How does a small antibody domain hold on to a surface that is part grease and part positive charge? The target is an NAD(P)-binding domain-containing protein from Lactobacillaceae, possibly shown here as only one of its domains. The site chosen on it has alanines, leucines and a tyrosine in the middle, with arginines and a lysine around them. A binder has to cover the oily part with side chains of the right size and meet the charges with acids, without bringing in bulk that keeps the two proteins apart. The binder is a nanobody, a single domain that makes contact mostly through three loops, CDR1, CDR2 and CDR3. All the structures, and every gain, loss or tie described here, are computed estimates, not laboratory measurements.

Target sequence: MKVFVIGAHGQVGQQLVQSLLAQGDTVTGGYRDPATQAPAAAPRLISTKLDLDDTIGQMASLFTGQDAVAFAAGSRGKALLRVDLDGAIKAERAAEQAGVQRFVMLSALNAEQPGQWPAALYDYYIAKYYADEWLKRNTQLNYVIVQPGALTNDAGTGKVTLTPAGTAAIPRADVAAAIAAVLHSSLQRTTIKLASGPDLISDVIK

Starting nanobody sequence: DVQLQESGGGLVQAGGSLRLSCAASGSLDDFYVVGWWRQAPGKEREFVARIMGDGSTRLADSVKGRFTISIDSAENTLALQMNRLKPEDTAVYYCFAYDGAEYWGQGTQVTVSS

Structure prediction before any mutation:
Amino acid sequence: MKVFVIGAHGQVGQQLVQSLLAQGDTVTGGYRDPATQAPAAAPRLISTKLDLDDTIGQMASLFTGQDAVAFAAGSRGKALLRVDLDGAIKAERAAEQAGVQRFVMLSALNAEQPGQWPAALYDYYIAKYYADEWLKRNTQLNYVIVQPGALTNDAGTGKVTLTPAGTAAIPRADVAAAIAAVLHSSLQRTTIKLASGPDLISDVIK
Amino acid sequence: DVQLQESGGGLVQAGGSLRLSCAASGSLDDFYVVGWWRQAPGKEREFVARIMGDGSTRLADSVKGRFTISIDSAENTLALQMNRLKPEDTAVYYCFAYDGAEYWGQGTQVTVSS
């Protein structure tokens, strides 16, 4: 499978690239500055410049010929409107324009439930919610929205739950492994909620 | 792993002021959100104030006009200036940072006597 990873330099994005390569995919990583951000050269790894301020047409030309797009980008709160919201929506529209049907969105747990948004992260959840809603309502993409609980830097366990509690947590490594599994799964036009749990990723994401 | 260390807590009379500081082992500029939460005895941890990566701030209604949150980029510290303190501000104050993962300090006690 040829997968384009948006946000390949991010903490989840780096691990997603590695998970995809490990399962035999060809990966194109999108980097704002590949000269400083791209990993060492590797078989089946292509690194390219992607700026989420680019036009839909510019992004579509990067996505042409890919089997899937995975969105794992964020601005670290520095540009929620331009990057996390508009950048995400432009990437969704660019995938449609390029004829790429498979789109996986890294979102946040219960983004569609504003009453549950943490007060400290309210603006971050605004961007995630409306990017998710555009994907669902305004595209024909074969999407999966992945909503993890609070991320941790612990070692991955390979085990998750798809029915997390509202305060649930999950290692970044397991989020990346789950997204890699989702890209190859039969899941279509759905949202999955994700946390650490007792189930093997391979058992619950097929 | 990111470590957060609070300082500046203590005992103060009502109407007084305290300044809390939080030092981080990593650059505070790398977080989406940095901020302060507090927990009074027998209560849930509650939001106090935060700064987003774009520099915007938000304070809980209960502390607006009395508390100020800031970052000293040169010192790489997060500060909470607490003025006109009330007995109901008595709590353990926690430094908080978020980059997709949550990071918490060990907390510093603030006690406001009547």

Residues are numbered sequentially along each chain, so the nanobody numbers don't follow an antibody numbering scheme. In the starting model, CDR1 lies near the target's Arg76, Lys78, Leu121 and Tyr124. The binder's Asp29 pairs with Lys78 and its Asp30 with Arg76. CDR2 brings Met52 to Leu80 and Asp54 to Gly77 and Lys78, while Arg50 pairs with Asp123. In CDR3, Asp99 meets Gln11 and Arg172, and its neighbors run along Leu151 to Asn153. Each candidate below changes one binder residue in the best design so far.

What does phenylalanine do in place of Tyr98, in CDR3? Predicted binding is stronger, and the mutation is carried forward. Tyr98 rests against the target's Leu121. Phe98 keeps that contact and also touches Tyr124. Meanwhile the binder's Tyr32, in CDR1, picks up contact with Gly74 and hydrogen bonds to the backbone of Ser75 and Arg76. The added contacts may account for the gain, but the model can't say how much comes from the new ring and how much from the shift in Tyr32.

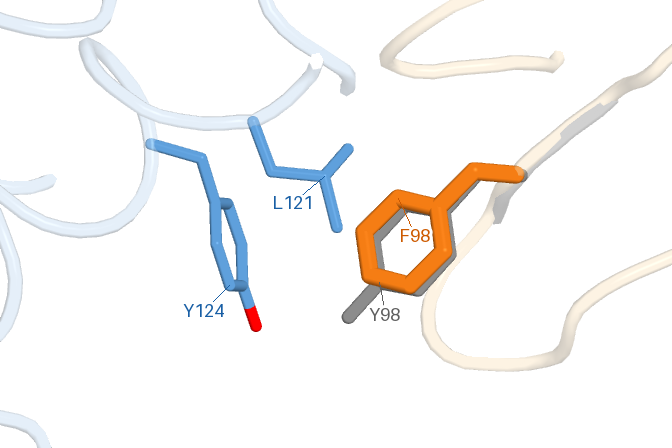
Phenylalanine in place of the binder's Tyr98, with the old side chain in gray, the new one in orange, and the target's Leu121 and Tyr124 in blue. These views use one predicted model apiece and draw its polar contacts as dashes; some don't hold up in repeat predictions, and the text doesn't count them.

Can CDR2 take threonine in place of Gly53? This mutation is predicted to weaken binding by a large margin, and it is dropped. Gly53 has only glancing contact with the target's Arg76, Gly77 and Lys78. With Thr53, the model no longer settles on a placement it can trust, so there are no new contacts to read. A likely reason is size: glycine has no side chain, and threonine adds one where the loop runs close to the target.

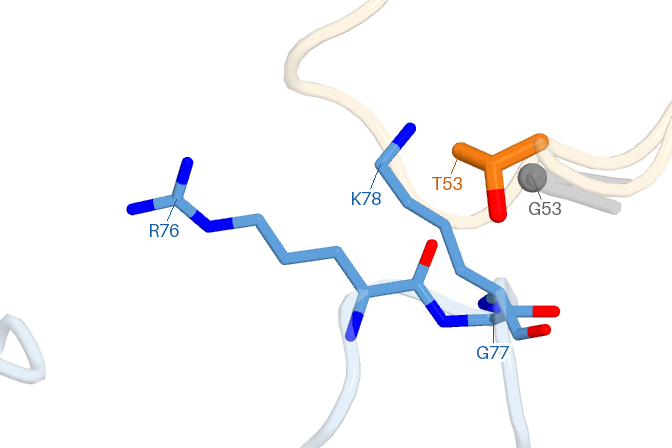
Threonine in place of the binder's Gly53, laid onto the earlier design's pose, near the target's Arg76, Gly77 and Lys78.

What if isoleucine stands in place of Tyr32, in CDR1? The mutation is predicted to boost binding, and the effect is large, so it joins the best design so far. The contact list alone would suggest the opposite. Tyr32 touches a run of target residues from Gly74 to Gly77, along with Leu80 and Tyr124, and it hydrogen bonds to Asp84 and to the backbone of Ser75 and Arg76. Ile32 keeps only Arg76 and Tyr124. Perhaps a compact, oily side chain simply suits this spot better than a large, partly polar one, but the contacts don't show why so much can be given up.

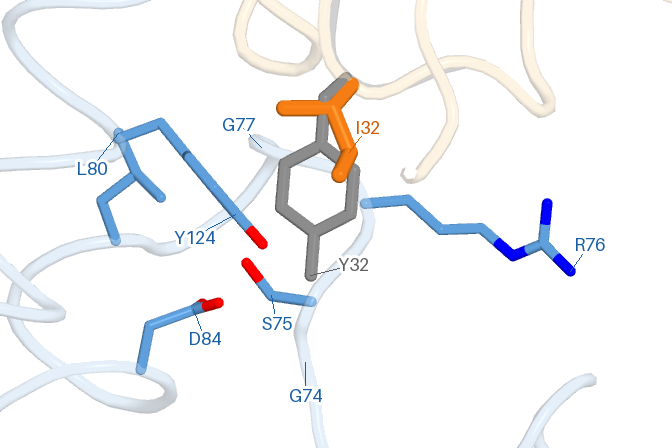
Isoleucine in place of the binder's Tyr32, with the target's Gly74, Ser75, Arg76, Gly77, Leu80, Asp84 and Tyr124.

Next door in CDR1, what does isoleucine do in place of Val33? The predicted effect is positive, and this mutation is kept too. Val33 rests against the target's Leu121, and Ile33 reaches Ala120 as well. The extra carbon probably helps by covering more of the oily surface. The surroundings also rearrange: the side chains of the binder's Arg50 and Arg58 gain hydrogen bonds to the backbone of Ala120 and Ala119, while Arg50 gives up its salt bridge with Asp123. Phe47 loses touch with Ala119, and Phe98 with Tyr124. The gain therefore belongs to the whole rearrangement, not to one contact.

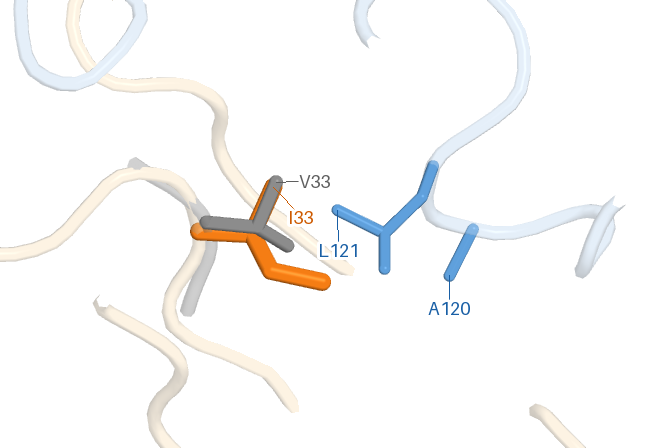
Isoleucine in place of the binder's Val33, beside the target's Ala120 and Leu121.

How does valine fare in place of Met52, in CDR2? Predicted binding is much weaker, and methionine stays. Met52 touches both Gly77 and Leu80 on the target, whereas Val52 keeps only Gly77. Valine is shorter, so the lost contact with Leu80 is the likeliest cause. Phe98 does regain Tyr124 in this model, but that evidently doesn't make up the difference.

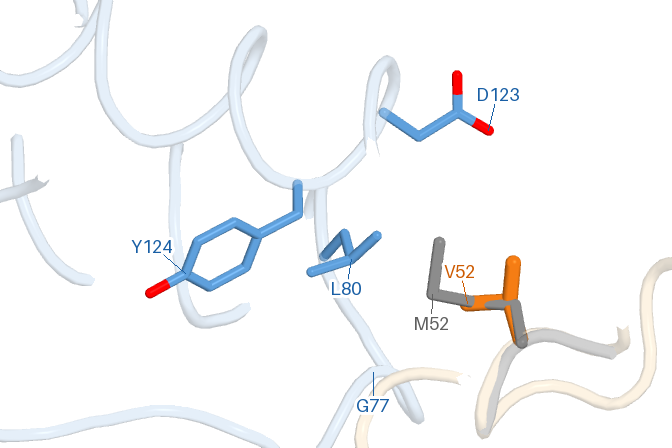
Valine in place of the binder's Met52, near the target's Gly77, Leu80, Asp123 and Tyr124.

Asp99 sits in CDR3; what happens with lysine in its place? This candidate is predicted to weaken binding severely, and it goes no further. Asp99 hydrogen bonds to the target's Gln11, forms a salt bridge with Arg172, and also hydrogen bonds to Arg172 through its own backbone. With Lys99, the model finds no placement it can rely on. The inference is simple: lysine puts a positive charge opposite a positive charge, so attraction becomes repulsion.

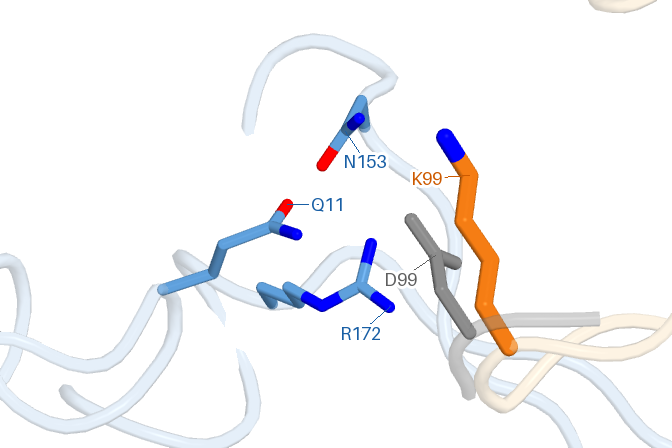
Lysine in place of the binder's Asp99, with the target's Gln11, Asn153 and Arg172.

Farther along CDR3, does aspartate in place of Glu102 make a difference? Predicted binding is essentially unchanged, and the best design so far keeps its glutamate. Glu102 rests against the target's Ala150. The shorter Asp102 loses that contact and only grazes Leu151. The charge is the same in both, and the contact with Ala150 seems to contribute little.

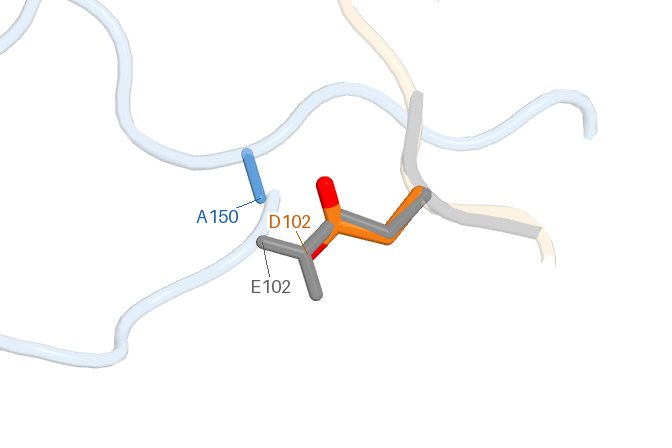
Aspartate in place of the binder's Glu102, beside the target's Ala150.

What about leucine in place of Asp54, in CDR2? Predicted binding is weaker, and the mutation is set aside. Asp54 lies against the target's Lys78 and shares a backbone-to-backbone hydrogen bond with Gly77. Leu54 holds no steady contact with the target at all, and nearby Met52 moves from Leu80 to Leu121. An oily side chain has no charge to offer a lysine, which may be part of the reason, along with the lost hydrogen bond.

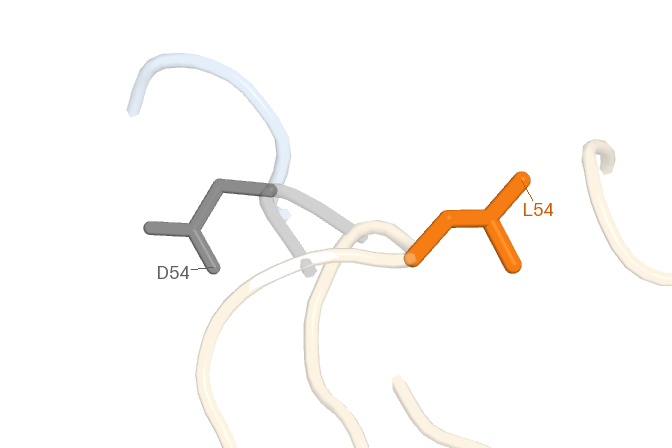
Leucine in place of the binder's Asp54, with the old binder laid onto the new pose; no target residue is close enough to be drawn.

Does valine in place of Gly53 suit CDR2? The predicted effect is strongly negative, and glycine remains. The slight contacts that Gly53 has with the target's Arg76, Gly77 and Lys78 give way to a model with no dependable placement. Valine is oily where threonine is partly polar, yet the two fare alike. That points to the presence of a side chain, more than its polarity, as the probable trouble.

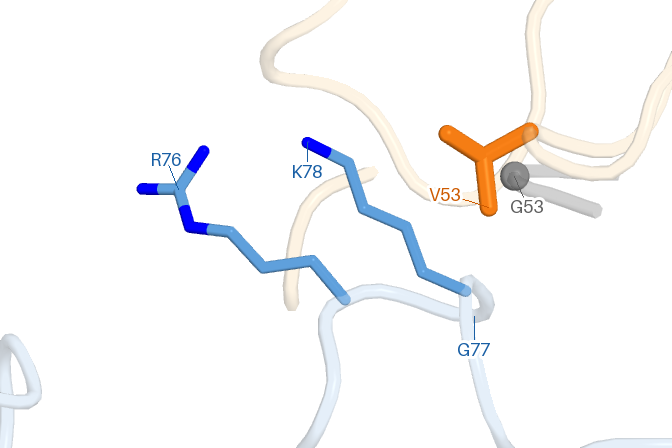
Valine in place of the binder's Gly53, near the target's Arg76, Gly77 and Lys78.

Is leucine a good stand-in for Phe98, in CDR3? It is predicted to diminish binding, so the ring stays. Both side chains rest against the target's Leu121, but with Leu98 two neighbors lose ground: Ile33 no longer touches Ala120, and Ala101 no longer touches Leu151. Leucine is oily but lacks the broad, flat ring, and that may be what this position misses.

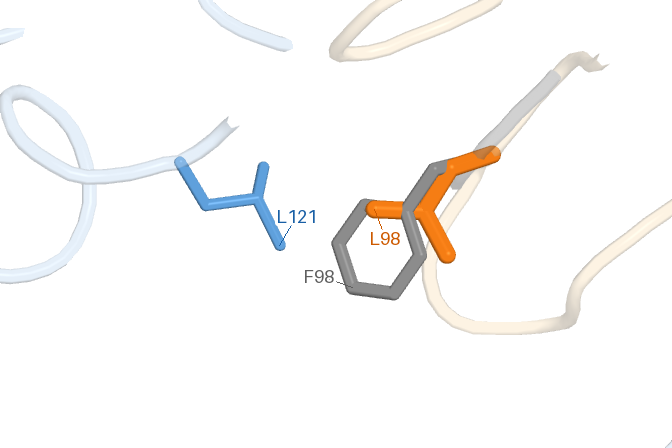
Leucine in place of the binder's Phe98, beside the target's Leu121.

What does valine do in place of Ile32, in CDR1? Predicted binding holds level, and isoleucine is retained. Ile32 and Val32 both touch the target's Arg76 and Tyr124, and with valine Phe98 also reaches Tyr124. The two side chains are alike in character and differ by one carbon, so a tie is easy to accept.

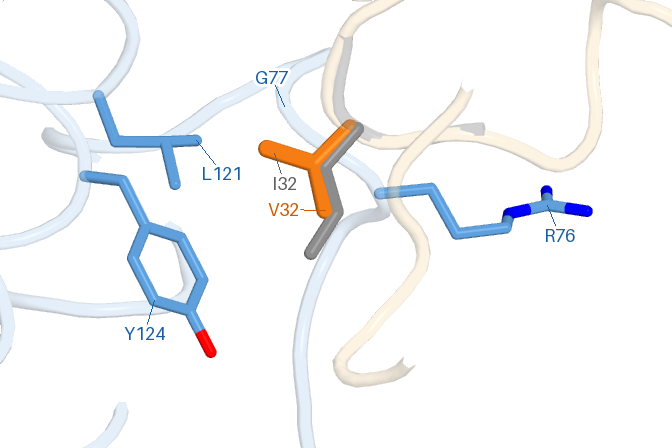
Valine in place of the binder's Ile32, with the target's Arg76, Gly77, Leu121 and Tyr124.

Now that CDR1 has changed, what does tyrosine do in place of Phe98? The predicted effect is neutral, and phenylalanine is left in place. Either ring rests against the target's Leu121, though with Tyr98 the binder's Arg58 loses its hydrogen bond to the backbone of Ala119. Removing the hydroxyl helped in the starting design, but putting it back here costs nothing clear. Its effect seems to depend on the surrounding residues, while the ring is common to both.

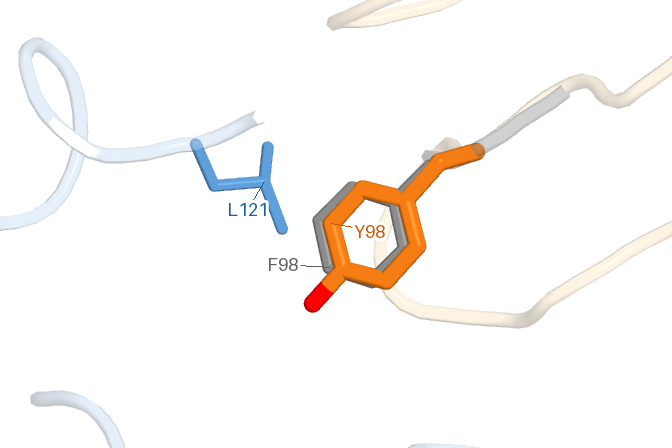
Tyrosine in place of the binder's Phe98, beside the target's Leu121.

Could a long, charged side chain work at position 53, with lysine in place of the CDR2 glycine? This mutation is predicted to weaken binding greatly, and it is rejected. Gly53 just brushes the target's Arg76, Gly77 and Lys78, and with Lys53 the model again fails to find a convincing placement. Lysine brings bulk and also a positive charge near two others, so either could be to blame. Bulk is the factor it shares with threonine and valine.

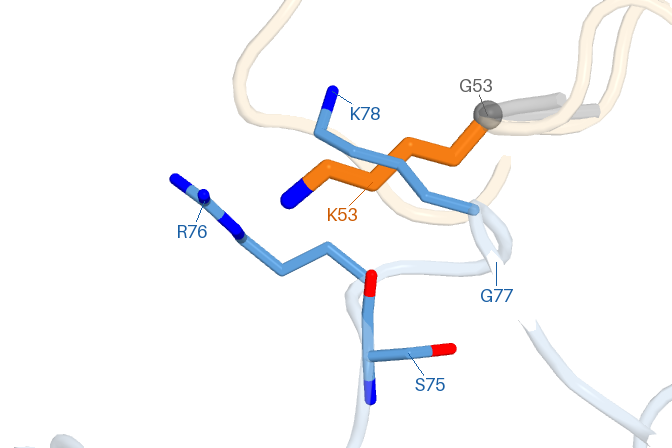
Lysine in place of the binder's Gly53, laid onto the earlier design's pose, near the target's Ser75, Arg76, Gly77 and Lys78.

Would an oily ring do at position 32, with phenylalanine in place of Ile32? Predicted binding is far weaker, and isoleucine stays in CDR1. Ile32 touches the target's Arg76 and Tyr124, while Phe32 leaves the model without a trustworthy placement. Phenylalanine is as oily as one could ask, so polarity can't be the objection. Its size or its flat shape is the more likely problem.

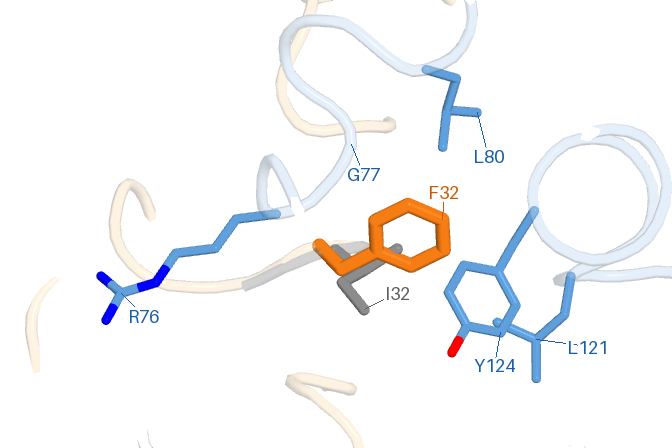
Phenylalanine in place of the binder's Ile32, with the target's Arg76, Gly77, Leu80, Leu121 and Tyr124.

In CDR3, what does leucine bring in place of Gly100? Predicted binding is weaker, and the glycine is kept. Gly100 shares a backbone-to-backbone hydrogen bond with the target's Leu151. Leu100 preserves that bond and adds contact with both Leu151 and Tyr124, so on paper it has more to hold on with. The contacts don't explain the loss; one possibility is that the added bulk carries a cost they don't show.

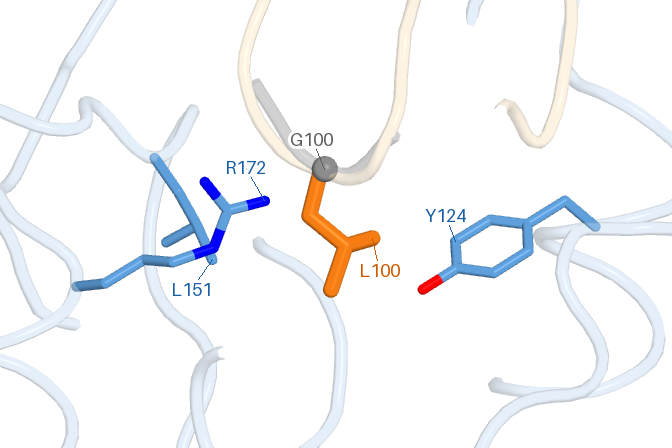
Leucine in place of the binder's Gly100, with the target's Tyr124, Leu151 and Arg172.

Can glutamate take the place of Asp30, in CDR1? Predicted binding is about the same, and aspartate remains. Asp30 forms a salt bridge with the target's Arg76, whereas the longer Glu30 has only a fleeting touch with it. Since the negative charge is still nearby, the close pairing itself may matter little here.

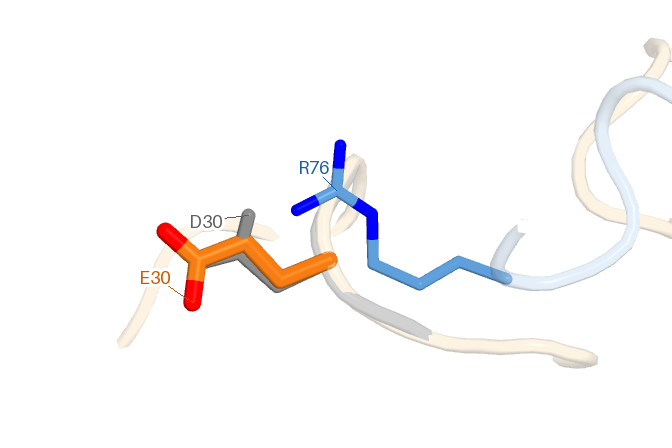
Glutamate in place of the binder's Asp30, beside the target's Arg76.

What if asparagine replaces Asp99 in CDR3, similar in size but without the charge? The mutation is predicted to weaken binding by a wide margin, and the aspartate stays. Asn99 keeps the backbone hydrogen bond to the target's Arg172 and forms another hydrogen bond with that residue, but the salt bridge is gone, and so is the hydrogen bond to Gln11. Arg50 recovers its salt bridge with Asp123, without rescuing the result. The likely lesson is that a neutral side chain can't replace the negative charge opposite Arg172.

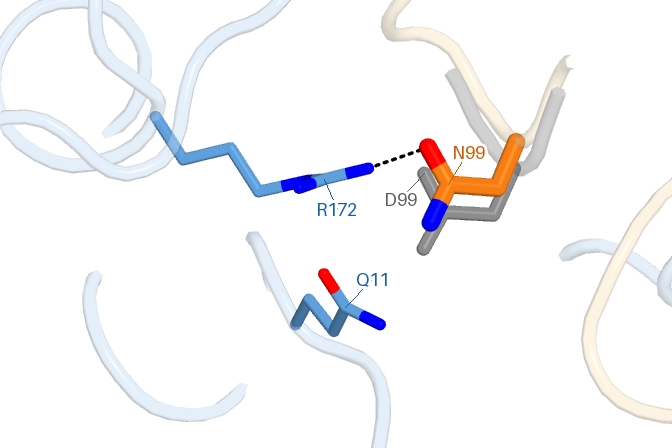
Asparagine in place of the binder's Asp99, with the target's Gln11 and Arg172.

The best design overall therefore carries three mutations: isoleucine in place of Tyr32, isoleucine in place of Val33, and phenylalanine in place of Tyr98. Together they are predicted to strengthen binding by a large margin over the starting nanobody.

Best nanobody sequence: DVQLQESGGGLVQAGGSLRLSCAASGSLDDFIIVGWWRQAPGKEREFVARIMGDGSTRLADSVKGRFTISIDSAENTLALQMNRLKPEDTAVYYCFAFDGAEYWGQGTQVTVSS

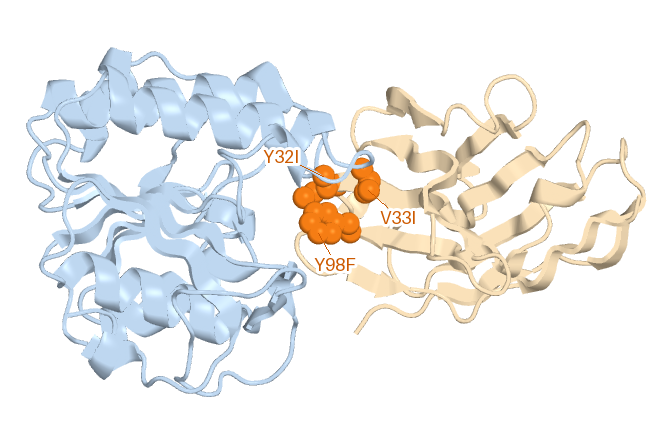
The whole complex, with the target in pale blue, the nanobody in pale orange, and the side chains that differ from the starting design, at positions 32, 33 and 98, as orange spheres.

What, then, does this target want from a binder? The predictions favor oily side chains of carefully chosen size over its central patch. Position 32 calls for a compact, branched one, isoleucine or valine, beside Arg76 and Tyr124; both aromatic rings tried there do much worse. Position 33 gains from isoleucine, which covers Ala120 and Leu121. Position 52 needs the length of methionine to reach Leu80. Position 98 prefers an aromatic ring against Leu121, with the choice between phenylalanine and tyrosine depending on its surroundings.

Around that patch, the predictions favor negative charge. Asp99, facing Arg172 and Gln11, is the most demanding position, since neither a positive nor a neutral replacement is tolerated. Asp54 is worth keeping beside Gly77 and Lys78, though only leucine has been tried against it. Positions 30 and 102 are more forgiving, at least between aspartate and glutamate.

The main thing to avoid is bulk where the loops need glycine. Position 53 accepts none of the three side chains tried, and position 100 does worse with leucine even as its contacts grow. That is a useful caution for any design: a longer list of contacts is not the same as a better predicted fit, as the change from tyrosine to isoleucine at position 32 also shows.